# An antibody Fv against a HicB-like antitoxin

The binder covers a surface with two parts: strands that expose hydrophobic side chains among charged ones, and a neighbouring helical patch edged with glutamates. The target is a bacterial protein containing a HicB-like antitoxin domain.

Target sequence: MKSYNYPVTIKILYEKEAKEAPYIAYIPEFDVSSCGKTEEIAVKNVRQALEITIEEVKRKGNLEEFLQESGISVKKSLFSFPKIIIQPFPFYL

Starting Fv: VH: EVQLVQSGAEVKKPGSSVKVSCKASGYTISMYRNHWVRQAPGQGLEWIGEINLLIGVIKYNQKFKDRATLTVDKSTSTAYMELSSLRSEDTAVYYCARSDLLTPANGMDVWGQGTLVTVSS VL: DIQMTQSPSSVSASVGDRVTITCKASQSTYFQPAWYQQKPGKSPKLLIYKGGILGSGVPSRFSDSGSGTDFTLTISSLQPEDFATYFCQQSRINTSTFGGGTKVEIK

Every structure and outcome here reflects a computed view of the interface, not a measurement. Binder residues carry VH or VL, and residues without a prefix belong to the target. Numbering runs sequentially along each chain.

## CDR-H2 and the light-chain loops

The first variant is VH I55F; predicted affinity rises sharply over the starting design. In CDR-H2, VH Ile55 rests on Leu13 and Tyr26, while phenylalanine also reaches Lys11 and Ile24, probably fitting this strand surface better. Elsewhere, VL Gln32 gains a hydrogen bond to Lys60 and VH Leu54 leaves Glu15. This becomes the current lead.

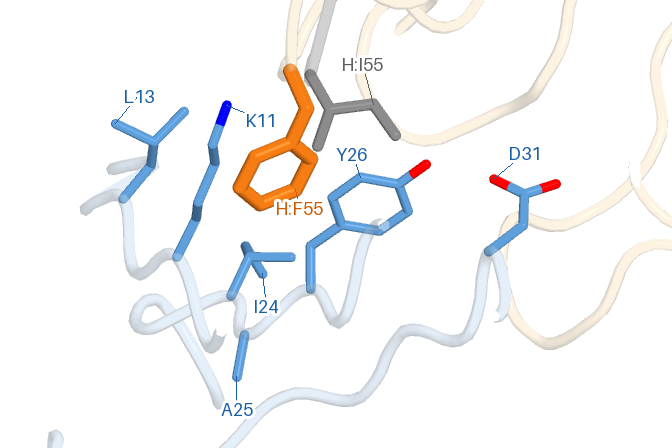
VH I55F beside Lys11, Leu13, Ile24 and Tyr26, with the old side chain gray, the new one orange and target residues blue. Only one of the repeated predictions is pictured each time, with dashes for its possible hydrogen bonds; the description keeps to bonds found in a majority of the models.

VL R92T leaves the modelled hold on the target about as it was. This CDR-L3 position trades a salt bridge with Glu65 for a hydrogen bond to Glu69, and VL Tyr30 adds packing on Val57 and Asn62. The changes may offset one another, and the swap is not kept.

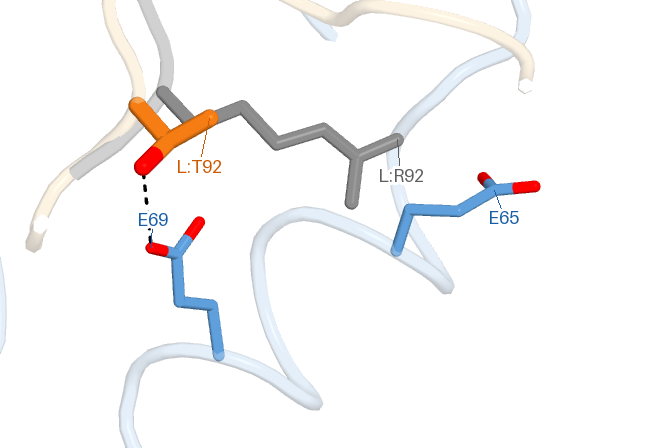
VL R92T with Glu65 and Glu69.

It would seem that VH F55L leaves predicted affinity roughly where it was. Leucine packs only against Tyr26, but its backbone hydrogen-bonds to Lys11. An aromatic ring thus appears dispensable, and isoleucine's drawback may be its branching next to the backbone. The lead keeps phenylalanine.

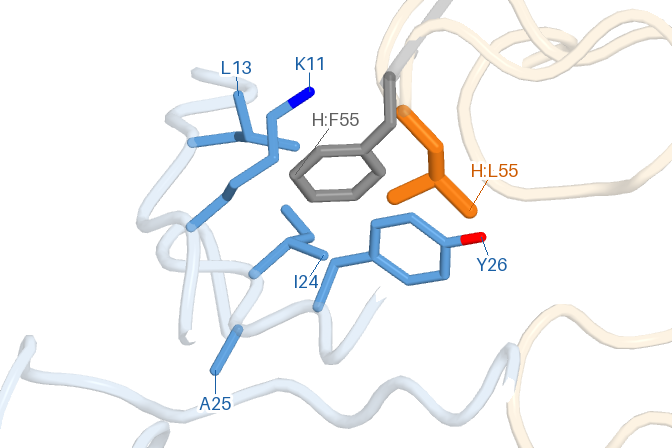
VH F55L among Lys11, Leu13, Ile24 and Tyr26.

Here VL F31N is examined. Computed binding is essentially unaffected. In CDR-L1, phenylalanine lies against Thr53, Val57 and Phe66, whereas asparagine finds no lasting partner. New contacts, including VL Tyr30 on Val57 and VL Gln27 with Glu65, may compensate. The lead is unchanged.

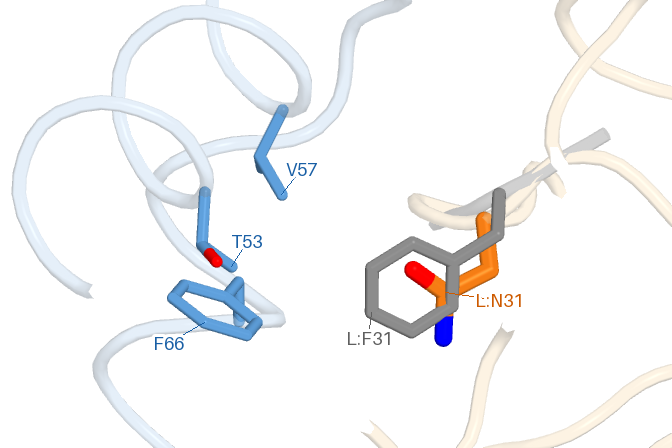
VL F31N facing Thr53, Val57 and Phe66.

## The heavy-chain loops along the strands

The next variant is VH L101M; predicted affinity about matches the current lead, which stays. This CDR-H3 residue hydrogen-bonds to Ser33 through its backbone, and with methionine it adds a bond between the two main chains. Such contacts plausibly depend little on the side chain.

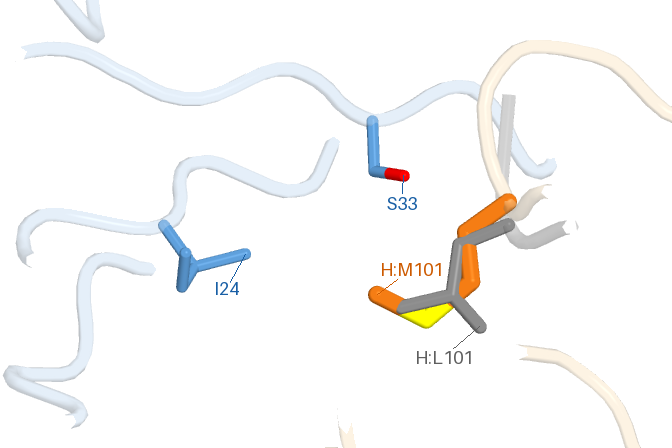
VH L101M near Ile24 and Ser33.

VH S30T leaves the expected grip on the target much the same. Serine at this CDR-H1 position only grazes Glu15, and threonine hydrogen-bonds to it. A bond that competes with water may be worth little, and the swap is set aside.

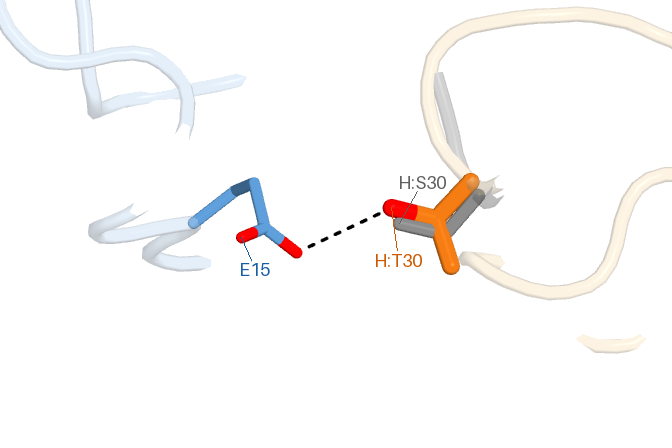
VH S30T next to Glu15.

It would seem that VH F55Y with VH K59V leaves predicted affinity far lower. In the lead, these CDR-H2 positions supply the packing around Leu13 and a salt bridge to Asp31. Valine cannot form that bridge, but the variant has no reliable placement, so its contacts are unknown and neither swap can be blamed alone. Both are dropped.

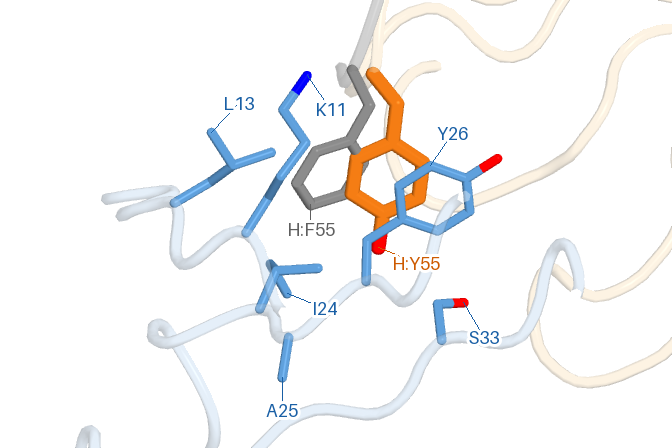
VH F55Y with Lys11, Leu13, Ile24, Tyr26 and Ser33.

Here VH T28Y is examined. Modelled binding hardly changes. Threonine in CDR-H1 already lies against Glu17; tyrosine keeps that contact and adds a hydrogen bond. Again an extra bond to a glutamate brings no evident benefit, and the lead stands.

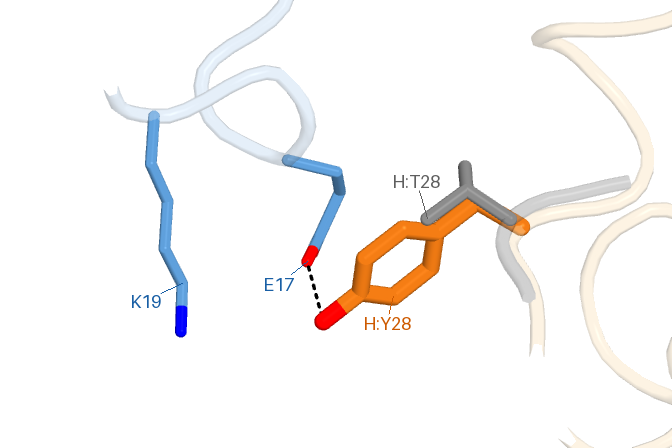
VH T28Y beside Glu17 and Lys19.

The next variant pairs VH F55Y with VH V57Y; predicted affinity falls far below the current lead. VH Tyr55 retains Tyr26 but loses Lys11, Leu13 and Ile24. VH Tyr57 keeps valine's contact with Tyr26 and adds Pro28. The added hydroxyl at VH position 55 may suit the patch poorly, or the two rings may crowd each other. Neither is kept.

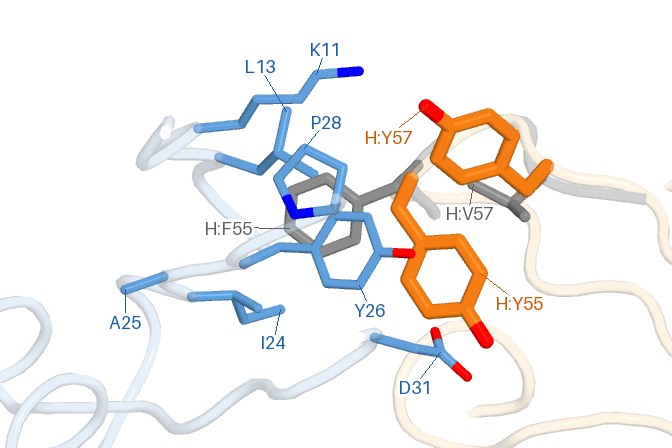
VH F55Y and VH V57Y with Leu13, Ile24, Tyr26 and Pro28.

## CDR-H1, CDR-L1 and CDR-H2

VH M31L with VL T29K leaves the predicted hold tighter. VH Met31 touches Glu15, Ala18 and Ile24, while leucine keeps only Ala18. VL Thr29 has a backbone hydrogen bond to Asn62, while lysine merely brushes Lys60, Gly61 and Asn62. VL Tyr30 gains Val57, but other light-chain polar contacts disappear. These contacts do not explain the gain, and neither swap is tested alone. The pair forms the new lead.

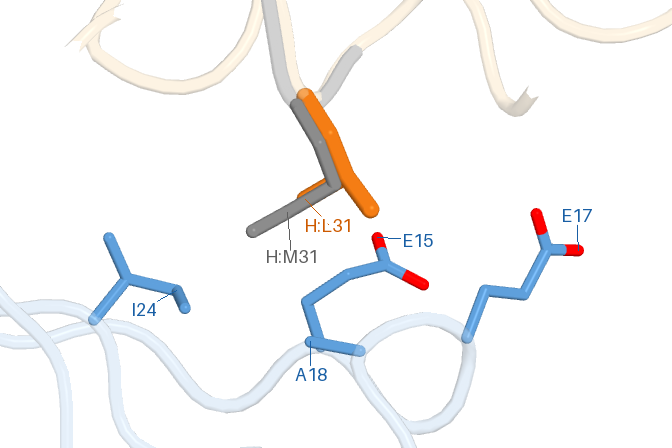
VH M31L among Glu15, Glu17, Ala18 and Ile24.

It would seem that VH R33D with VH F55Y leaves computed affinity much lower. In the lead, VH Arg33 of CDR-H1 holds Asp31 by a salt bridge and a hydrogen bond to its backbone, and VH Phe55 covers the hydrophobic patch. Aspartate might repel Asp31, but the variant's pose is uncertain and tyrosine could also be responsible. The lead stays.

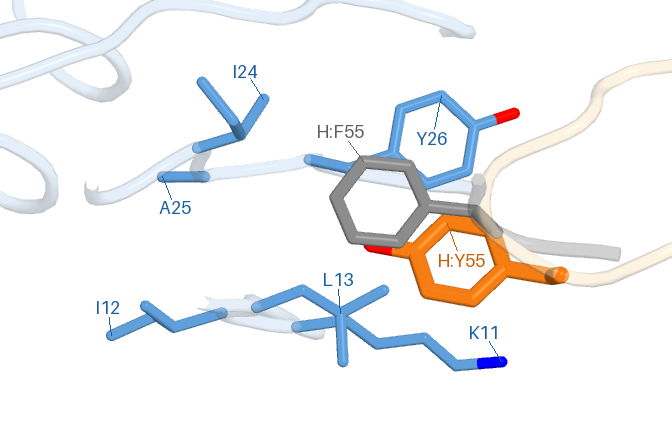
VH F55Y near Lys11, Leu13, Ile24 and Tyr26, with the variant laid onto the earlier design's pose.

Here VH F55S is examined. Predicted binding is greatly diminished, and no trustworthy pose emerges. Serine is probably too small and polar to replace phenylalanine against Lys11, Leu13, Ile24 and Tyr26. This single swap ties the loss to VH position 55, and phenylalanine is retained.

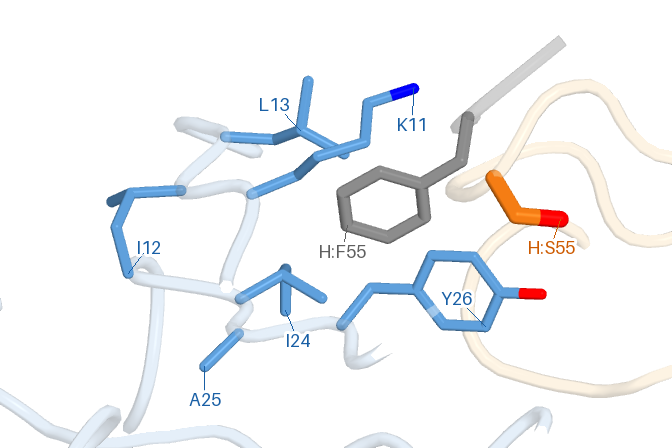
VH F55S with Lys11, Leu13, Ile24 and Tyr26.

The next variant is VH L31V; expected affinity drops steeply from the current lead. Leucine sits against Ala18, whereas valine only skims Glu15, Ala18 and Ile24, and VH Thr28 loses Glu17. Since methionine and leucine both reach the surface, valine may simply be too short. Leucine stays.

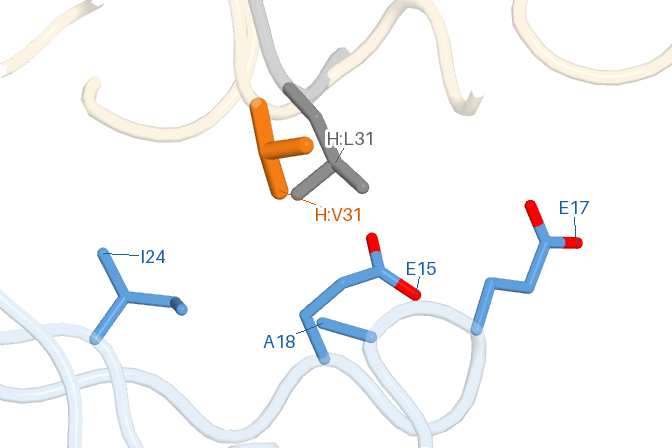
VH L31V facing Glu15, Glu17, Ala18 and Ile24.

## CDR-H3 and CDR-L3

VH T103V leaves the modelled hold about as it was. Threonine lightly touches Asp31, Val32 and Thr53, and valine makes no stable contact. VH Leu101 and VH Leu102 lose their backbone bonds to Ser33, and VH Pro104 leaves Asp31. The contacts do not explain why this costs so little. The swap is not carried forward.

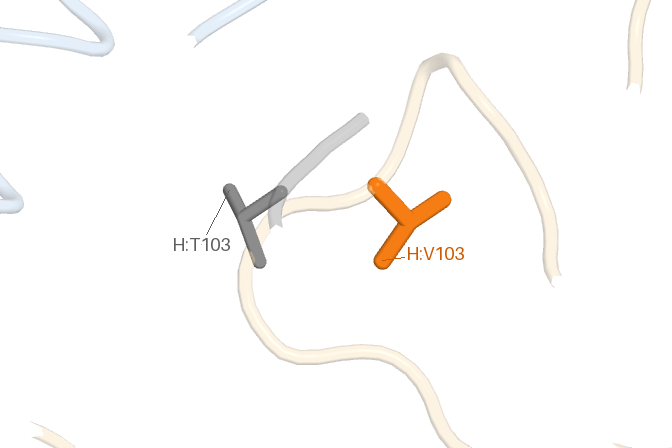
VH T103V, with the old binder laid onto the new pose and no target residue close enough to draw.

It would seem that VL R92S leaves predicted affinity higher. Arginine in the current lead scarcely reaches Glu69, and the same is true of serine. However, VL Lys29 gains a salt bridge to Glu69 as VL Asn94 loses its hydrogen bonds there. Removing a bulky positive neighbour may free the lysine to engage. This becomes the current lead.

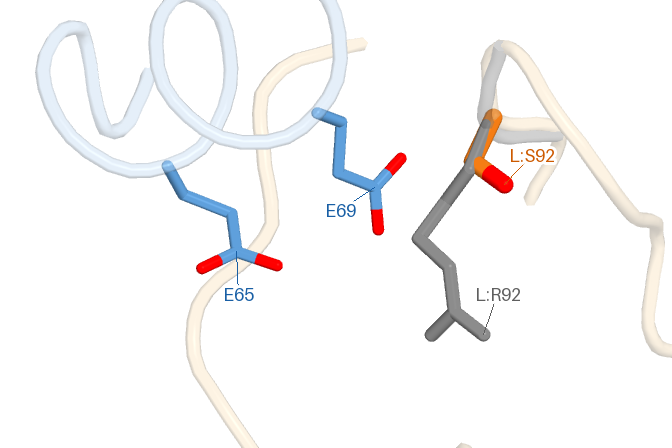
VL R92S with Glu65 and Glu69.

Here VH P104K is examined. Computed binding is diminished. Proline packs against Asp31, while lysine hardly meets it despite the complementary charge. Proline's compact ring and its restraint on the loop may matter more than another positive group. The lead keeps proline.

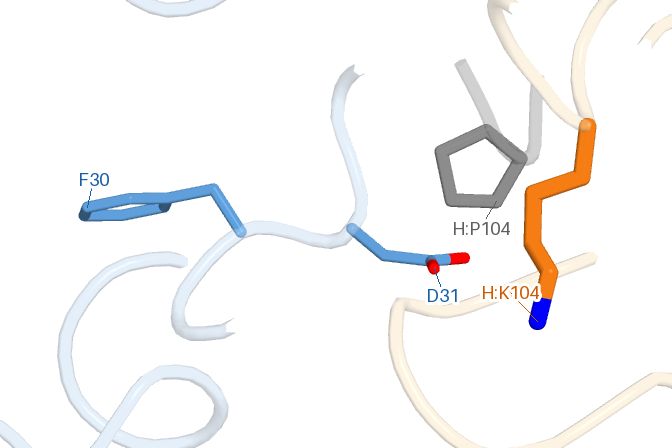
VH P104K beside Phe30 and Asp31.

The next variant combines VL I93L and VL N94Y; predicted affinity is about level with the current lead. Leucine covers Phe30, Phe66, Glu69 and Ser70, just as isoleucine does. Where asparagine only brushes Glu69, tyrosine leans on it and hydrogen-bonds to its backbone. The added contact gives no clear advantage, and neither swap is kept.

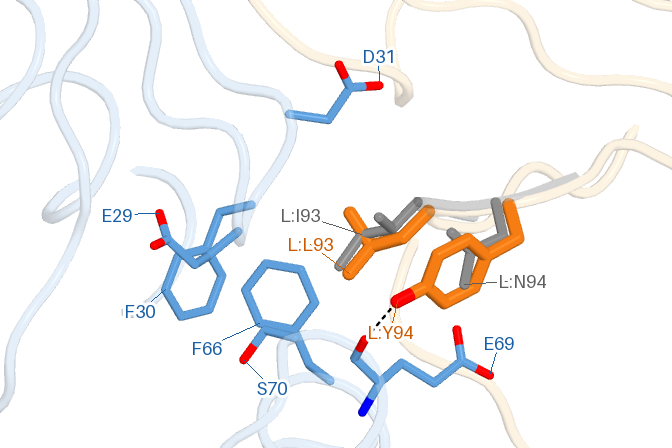
VL I93L and VL N94Y with Phe30, Phe66, Glu69 and Ser70.

## The whole interface

The best design of the series carries VH M31L, VH I55F, VL T29K and VL R92S. It is predicted to bind far better than the start, with a confidently modelled interface.

Final Fv: VH: EVQLVQSGAEVKKPGSSVKVSCKASGYTISLYRNHWVRQAPGQGLEWIGEINLLFGVIKYNQKFKDRATLTVDKSTSTAYMELSSLRSEDTAVYYCARSDLLTPANGMDVWGQGTLVTVSS VL: DIQMTQSPSSVSASVGDRVTITCKASQSKYFQPAWYQQKPGKSPKLLIYKGGILGSGVPSRFSDSGSGTDFTLTISSLQPEDFATYFCQQSSINTSTFGGGTKVEIK

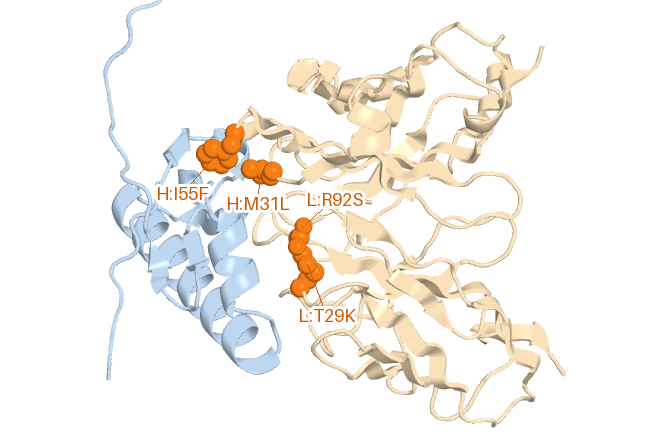
The final complex, with the target pale blue, the binder pale orange and side chains that differ from the start as orange spheres.

On the strands, the predictions favor phenylalanine or leucine at VH position 55, facing the patch around Leu13, Ile24 and Tyr26. At VH position 31 they favor a hydrophobic side chain long enough to reach Ala18, such as leucine. Asp31 is met by VH Pro104 and by salt bridges from VH Arg33 and VH Lys59. Those two charges seem worth keeping, though neither is changed alone.

On the helical side, VL Tyr30 and VL Ile93 pack around Phe66, and the favored arrangement sets VL Lys29 against Glu65 and Glu69, with a small serine at VL position 92. This side appears more tolerant of substitution.

The predictions argue against isoleucine or serine at VH position 55, valine at VH position 31 and lysine at VH position 104. Tyrosine at VH position 55 is suspect, since every pair containing it fares far worse. Extra hydrogen bonds to the surrounding glutamates offer little predicted gain compared with a good hydrophobic fit on the strands.